Fitting a minibinder to a PaaI family thioesterase

A protein surface that mixes greasy and charged side chains poses a chemical problem: a binder must displace water from the first kind without leaving the second buried and unpaired. Here the target is a PaaI family thioesterase from Alphaproteobacteria, and the minibinder has 63 residues. All structures and outcomes are computed rather than measured, so real binding may differ.

Target sequence: MNNSSQSAPPKIDVGKFLPIAIRENLGGAALSVDGDVAMLRYMPGEHLLNPVGIVFGGHIAGMIDDAAALITWFAGGKRPFATAQLSVNFLRAVKPGEALIAAAQLVGAGNRQAFVEVKLTREADGKPVATGSLVQTFTGDIRGDRTGEA

Starting binder: MKLTYDKAKSFAEDFVDRVEAAPEKTFDETANEVLDKMKAEGYSDIDLAELRIVFQMVWDALQ

Backbone model:
Amino acid sequence: MNNSSQSAPPKIDVGKFLPIAIRENLGGAALSVDGDVAMLRYMPGEHLLNPVGIVFGGHIAGMIDDAAALITWFAGGKRPFATAQLSVNFLRAVKPGEALIAAAQLVGAGNRQAFVEVKLTREADGKPVATGSLVQTFTGDIRGDRTGEA
Amino acid sequence: MKLTYDKAKSFAEDFVDRVEAAPEKTFDETANEVLDKMKAEGYSDIDLAELRIVFQMVWDALQ
């Protein structure tokens, strides 16, 4: 082997710019974006379980936040934003191997804020496992210049 | 085709390599080269749109 590990200077760490790692960590994939609704599927892995063997509620909230971000980006004018408020109702425990469907709906957007509602259901039987309501604040200038903390 | 973290990282690294190899090109010219490759490999339009955002952030960091 030549000295390939030392043949060029270190490149920028692109990993820090990859929000898709959050979705992958949650076992998620985007299914569709159609009008004001995004659909996503989550298959939670064992690393998401709490000590009693069900999916930790913080990760359920993360799925809701992730799903909302997808619809706000596509339907909210492709502007940078941050979640300002996240409210979650946990309706049913989620066991390992239970696939979930998120339906995230942009219910309104203005110059400063977006309002999103998310329903998370069990794929196998359609029963709701959680709901979410979000307010997101559009931040900064286009090109990623943010007014708040990064 | 499922966009994993490792695949997304590889496409973002390809984007950086292309920026460095042809600094006279615009963002759109360079980003579209990688996005067209992703489309040819079967990645969804949603994946392409999300990766374009990443490419823009990377581009801005390189300026």

Mutations are always in the binder. Each mutant is made from, and compared with, the running best, initially the starting binder.

How would L3->Y change the interaction with the target?

Result: It is predicted to strengthen it, and Y3 is kept. In a binder loop, leucine rests on target I20, whereas tyrosine only grazes target E24. Binder I53 gains target F74 and binder E50 loses target L70, so the benefit may be indirect.

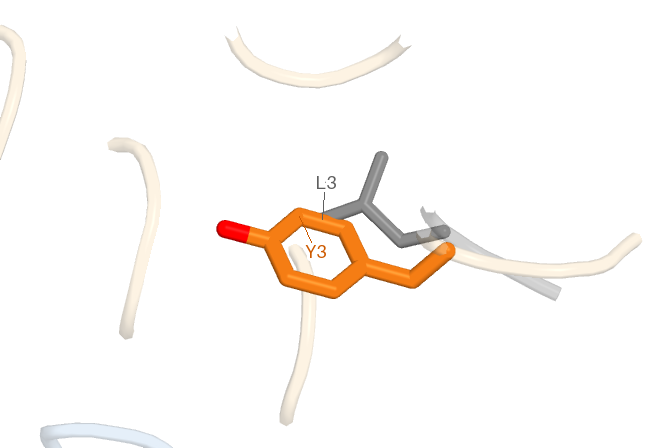
L3->Y, with the old side chain gray and the new orange; target residues, blue when drawn, are too distant here. The close-ups each come from a single predicted structure, whose polar contacts are dashed; the description keeps to bonds found in a majority of the models.

In which direction do T4->K, E13->I, I46->M and V58->L together push binding?

Result: Sharply downward in the prediction, with no reliable placement of the binder. Previously, binder E13 and V58 both meet target V14, and binder I46 meets target L31 and R41. No single mutation can be blamed.

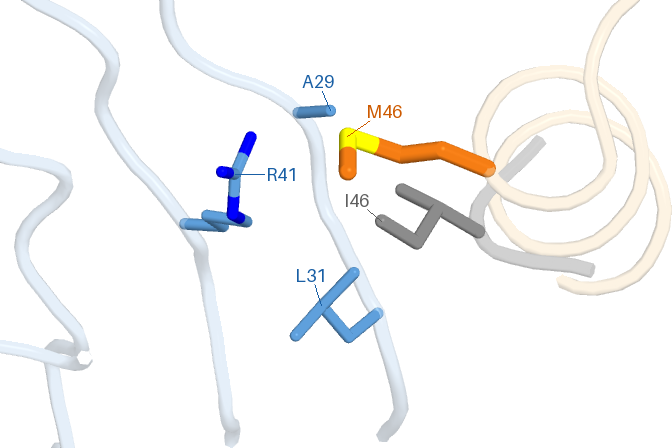
I46->M beside target A29, L31 and R41.

I'm deciding whether to order the V54->Q mutant. Does it bind better or worse than the running best?

Result: Better, by prediction, and Q54 is carried forward. This helix 3 position keeps target L18 but leaves target P19, while binder M57 moves from target F17 to L18 and binder E50 settles against target R23. The longer, more flexible glutamine may let the helix seat better.

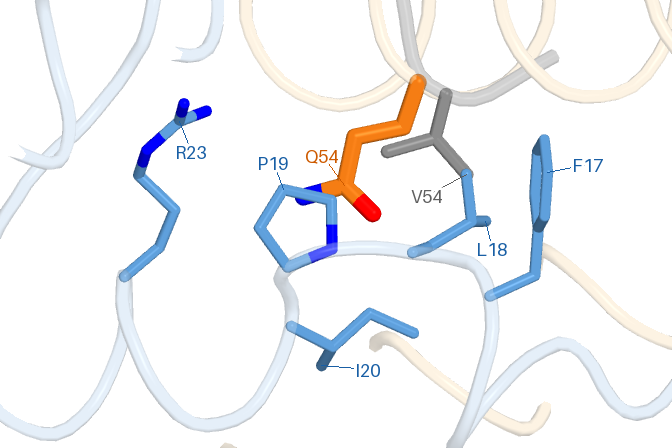
V54->Q beside target F17, L18, P19, I20 and R23.

Is Y5->W favourable or unfavourable for binding?

Result: Strongly unfavourable, as modelled. Both rings, on helix 1, lie against target I20 and A21, and a backbone hydrogen bond to target E24 persists. However, binder E50 loses its packing against target R23 and its backbone bond to target A30, suggesting that the larger indole disturbs the fit elsewhere.

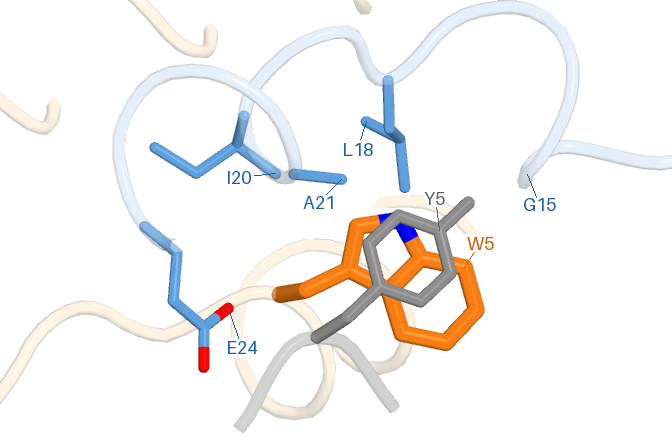
Y5->W beside target I20, A21 and E24.

How would A49->G, Q54->L, M57->H and V58->A change the interaction?

Result: They are expected to weaken it greatly, leaving no trustworthy bound arrangement. Binder M57 previously covers target L18, P19, W73 and F74, and binder V58 covers target I12 and F17. Polar histidine and small alanine may serve these greasy surfaces poorly, though the four effects cannot be separated.

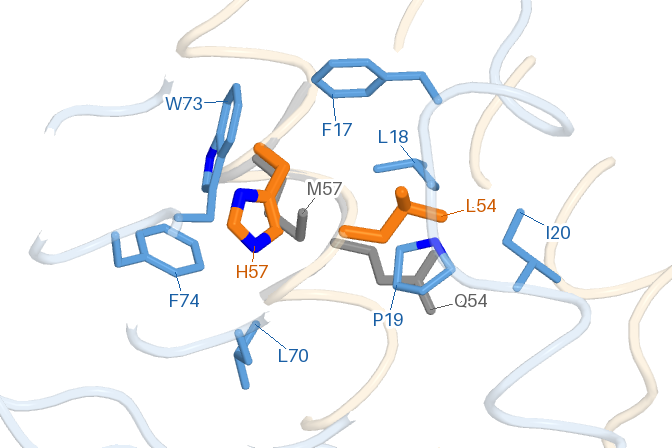
M57->H and Q54->L overlaid on the earlier pose, near target L18, P19, W73 and F74.

In which direction does E50->R push binding?

Result: Steeply downward, as computed. The glutamate, on helix 3, forms a salt bridge with target R23 and a hydrogen bond to the backbone of target A30. Arginine instead finds target E24 and the backbone of target G28, while binder Y5 loses its bond to target E24. A positive charge probably suits the neighbourhood of target R23 badly.

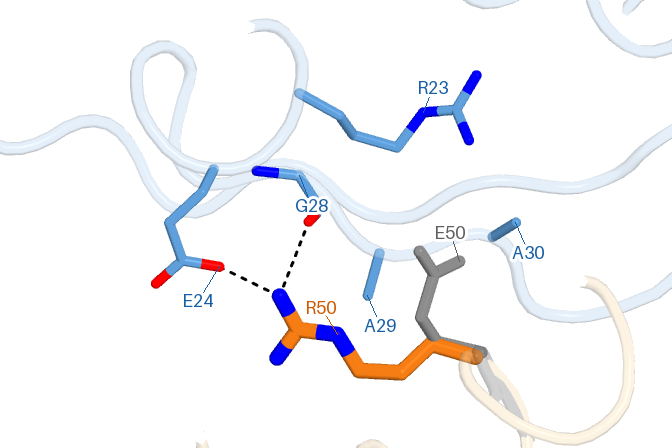
E50->R beside target R23, E24, G28, A29 and A30.

Would a Q54->T mutant bind better or worse than the running best?

Result: Worse; predicted binding drops. Threonine keeps target L18 and adds a hydrogen bond to the backbone of target F17, but binder E50 and I53 lose packing against target R23 and L31, respectively. Like valine, threonine is short and beta-branched, which may seat the helix less well.

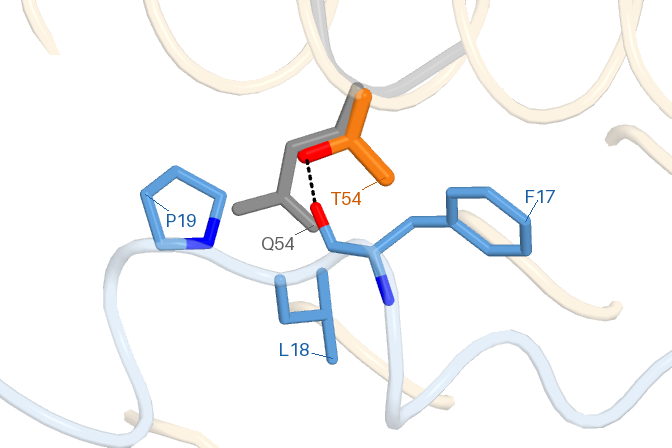
Q54->T beside target F17, L18 and P19.

Is D60->Y favourable or unfavourable?

Result: Strongly unfavourable in the model. Aspartate's salt bridge with target K78 disappears, tyrosine lies against target I142 and R143, and the binder shifts. In this background, the new packing apparently fails to repay the disruption.

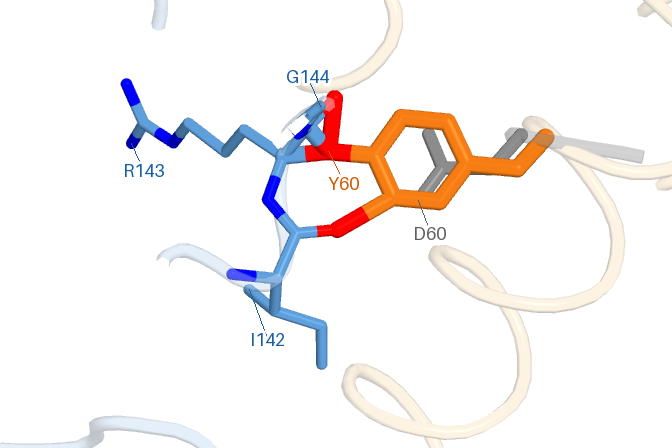
D60->Y beside target I142, R143 and G144.

How would Y5->Q, L51->M, Q56->R and D60->Y together change the interaction?

Result: They are predicted to strengthen it, and all four are kept. Binder Q5 retains target I20 and A21 and hydrogen-bonds to target E24. Position 51 still lacks a steady contact, and position 56 still meets target F74. Binder Y60 now lies against target W73, F74 and K78, a plausible home for an aromatic ring. Its effect evidently depends on its companions, but none can be credited alone.

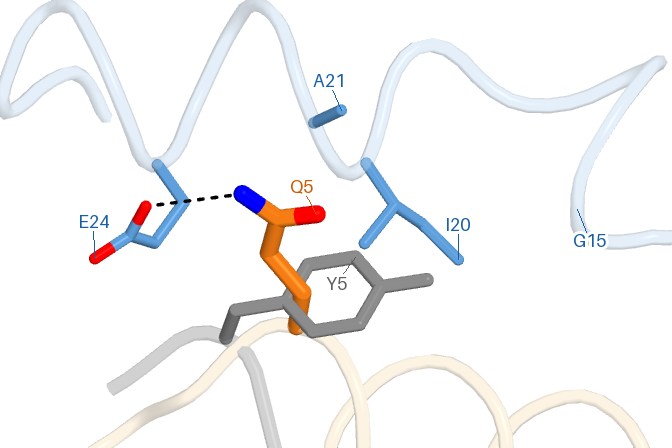
Y5->Q beside target G15, I20, A21 and E24.

In which direction do A12->Q, E13->R, I53->V and R56->L push binding?

Result: Far downward, with no dependable complex predicted. Binder A12 and E13 previously touch target V14, and binder I53 nestles among target A30, S32, V33, L70 and F74. Crowding at position 12 or underfilling at 53 could contribute.

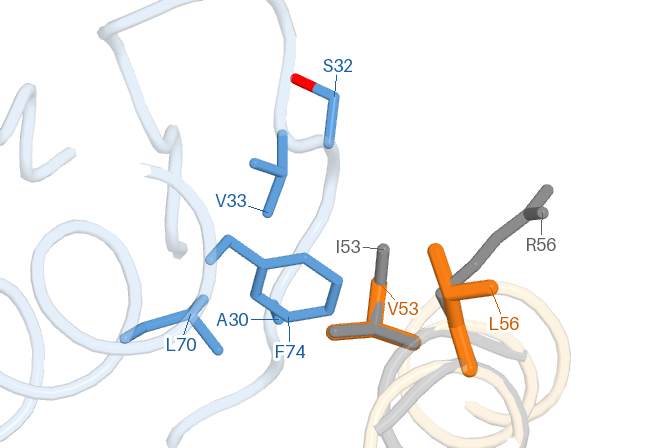
I53->V and R56->L overlaid on the earlier pose, near target A30, V33, L70 and F74.

If I order E50->Y, should I expect better or worse binding?

Result: Much worse; the prediction no longer places the binder reliably. Tyrosine cannot reproduce glutamate's salt bridge with target R23, and its ring may fit poorly against the target strand at A29 and A30.

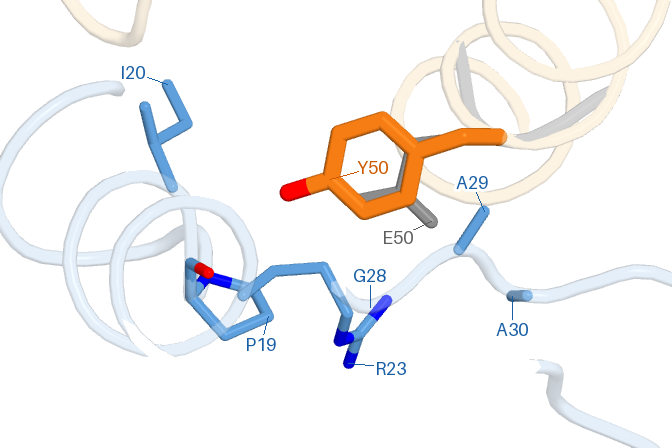
E50->Y overlaid on the earlier pose, near target R23, A29 and A30.

Is Q63->L favourable or unfavourable?

Result: Unfavourable, as computed. Neither residue at the binder's tip touches the target steadily. Binder Y60 loses target W73 while binder R56 and M57 gain contacts, so the contacts offer no clear explanation.

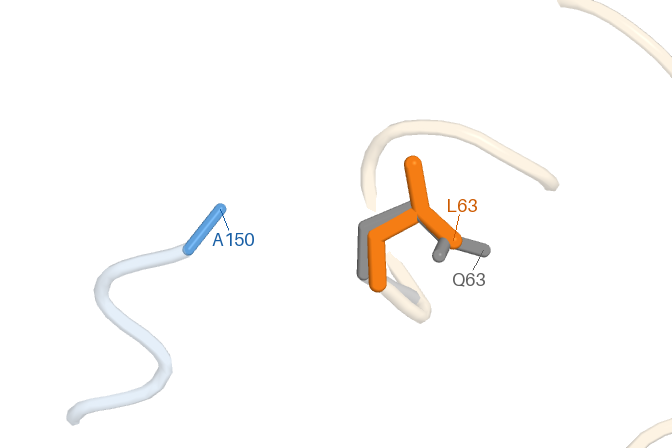
Q63->L beside target A150.

How would A12->V change the interaction?

Result: It is expected to weaken it severely, and no convincing complex emerges. Alanine on helix 1 sits directly against target V14. Valine's extra methyl groups probably crowd this close approach, and its branching suits helices less well.

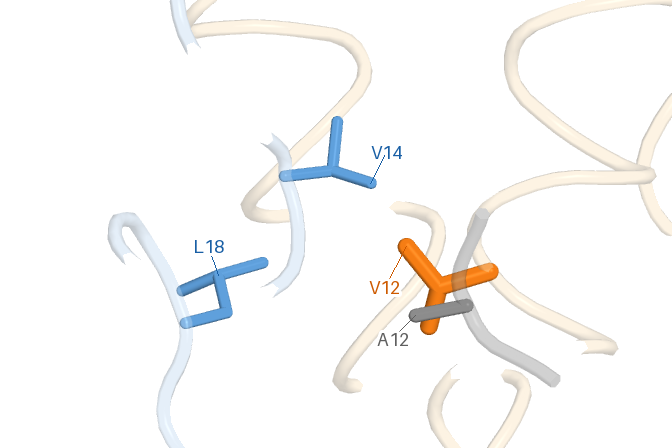
A12->V beside target V14 and L18.

In which direction do Q5->F, A49->M, E50->V and A61->Y push binding?

Result: Far downward, with the modelled placement uncertain. Valine removes the charge that pairs with target R23, and bulky residues replace alanines near target A30 and F17. The drop agrees with the other position 50 mutants, although the cause is not isolated.

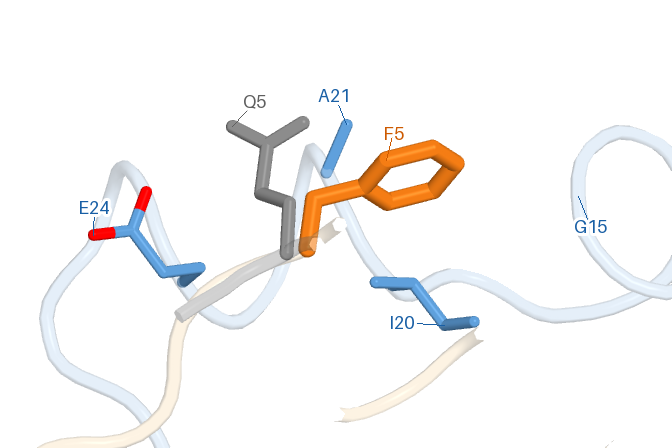
Q5->F overlaid on the earlier pose, near target I20, A21 and E24.

I'm considering the Y3->L mutant. Does it bind better or worse than the running best?

Result: Better; predicted binding improves, and the original leucine is restored. Both side chains merely brush target E24, so contacts do not explain the gain. Since the opposite swap helps in the starting binder, the preference seems to depend on the surrounding sequence.

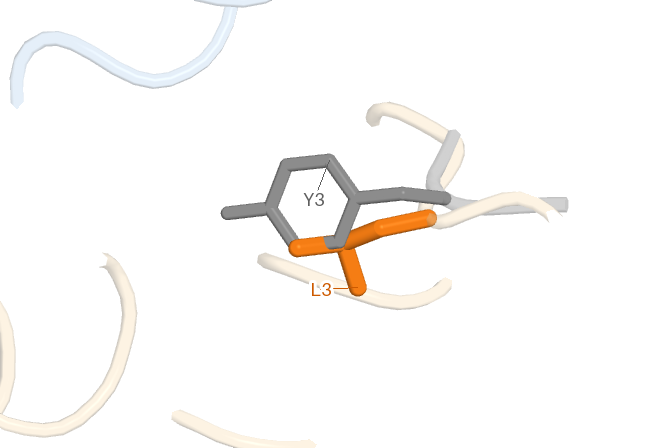
Y3->L, with no target residue near enough to draw.

Is I46->L favourable or unfavourable?

Result: Strongly unfavourable, by prediction. Leucine keeps this helix 3 position against target R41 and even adds target A29. Isoleucine's shape may matter, but the contacts do not account for so large a loss.

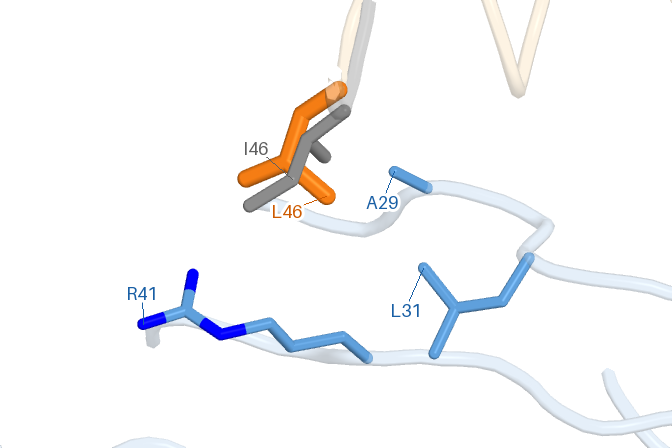
I46->L beside target A29, L31 and R41.

How would A8->G change the interaction?

Result: It is predicted to weaken it. Alanine's methyl group rests on target I20, which glycine scarcely reaches, and binder I53 loses target L70. Glycine may also loosen helix 1.

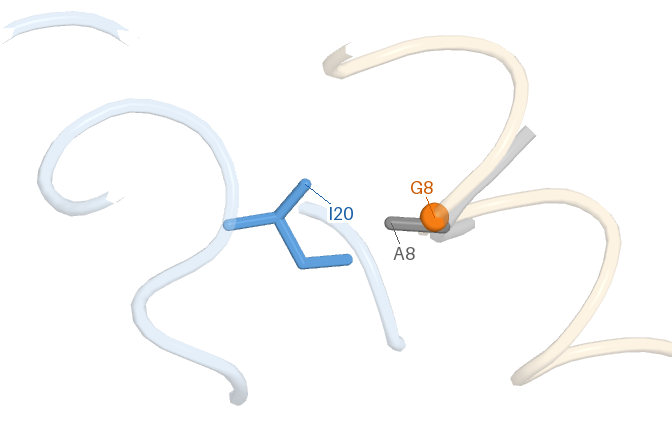
A8->G beside target I20.

In which direction does E50->R push binding in the present running best?

Result: Steeply downward again, now without a credible modelled complex. The likely cause remains a like charge replacing the partner of target R23.

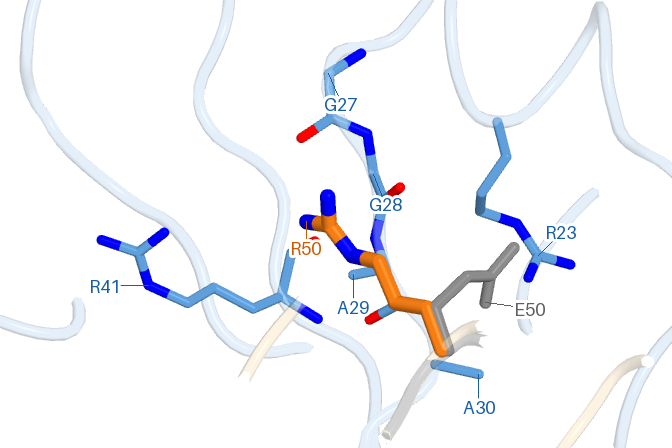
E50->R overlaid on the earlier pose, near target R23, A30 and R41.

Would Q5->F alone bind better or worse than the running best?

Result: Neither; predicted binding is about the same, and Q5 stays. Phenylalanine keeps target I20 and A21, and a backbone hydrogen bond to target E24 replaces glutamine's bond. This suggests that the earlier mutant containing Q5->F suffers mainly from its other mutations.

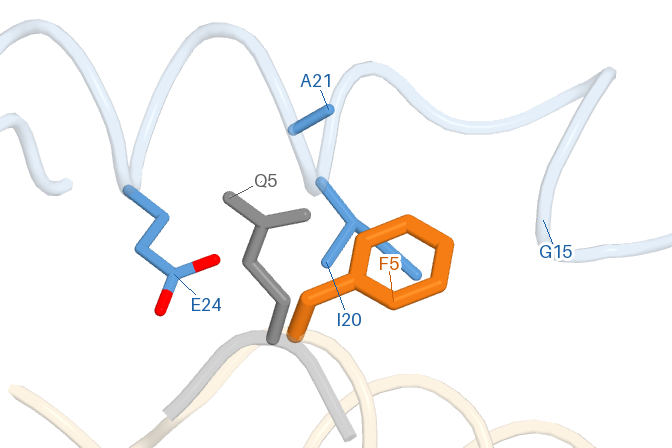
Q5->F beside target G15, I20, A21 and E24.

The overall best design carries Y5->Q, L51->M, V54->Q, Q56->R and D60->Y. It is predicted to bind far better than the start, with a confidently modelled interface.

Final binder: MKLTQDKAKSFAEDFVDRVEAAPEKTFDETANEVLDKMKAEGYSDIDLAEMRIQFRMVWYALQ

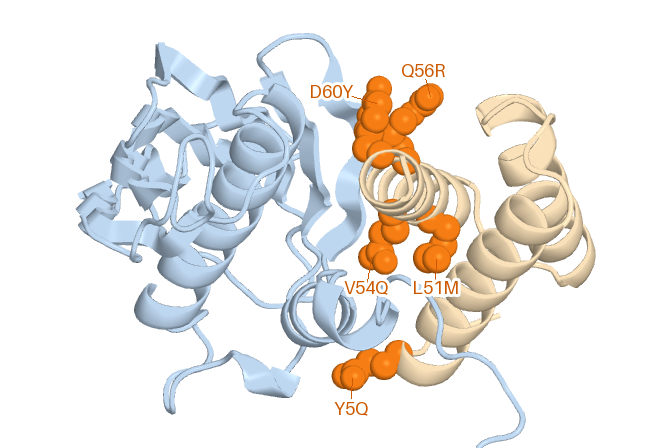
The final complex, target pale blue and binder pale orange, with side chains that differ from the start as orange spheres.

The predictions favour a binder whose helix 3 carries most of the interface. Glutamate at 50 pairs with target R23 and bonds to the backbone of target A30, with isoleucine at 46 against target R41. Hydrophobic binder residues I53 and M57 meet the patch around target L70, W73 and F74, joined by Y60 in the context of its companion mutations. Binder V58, A61 and L62 cover the region of target I12, F17 and L18, and glutamine is preferred to valine or threonine at 54.

On helix 1, the predictions favour alanines at 8 and 12, against target I20 and V14, and accept glutamine or phenylalanine at 5. They argue against replacing binder E50, and against tryptophan at 5, glycine at 8, valine at 12 and leucine at 46 or 63.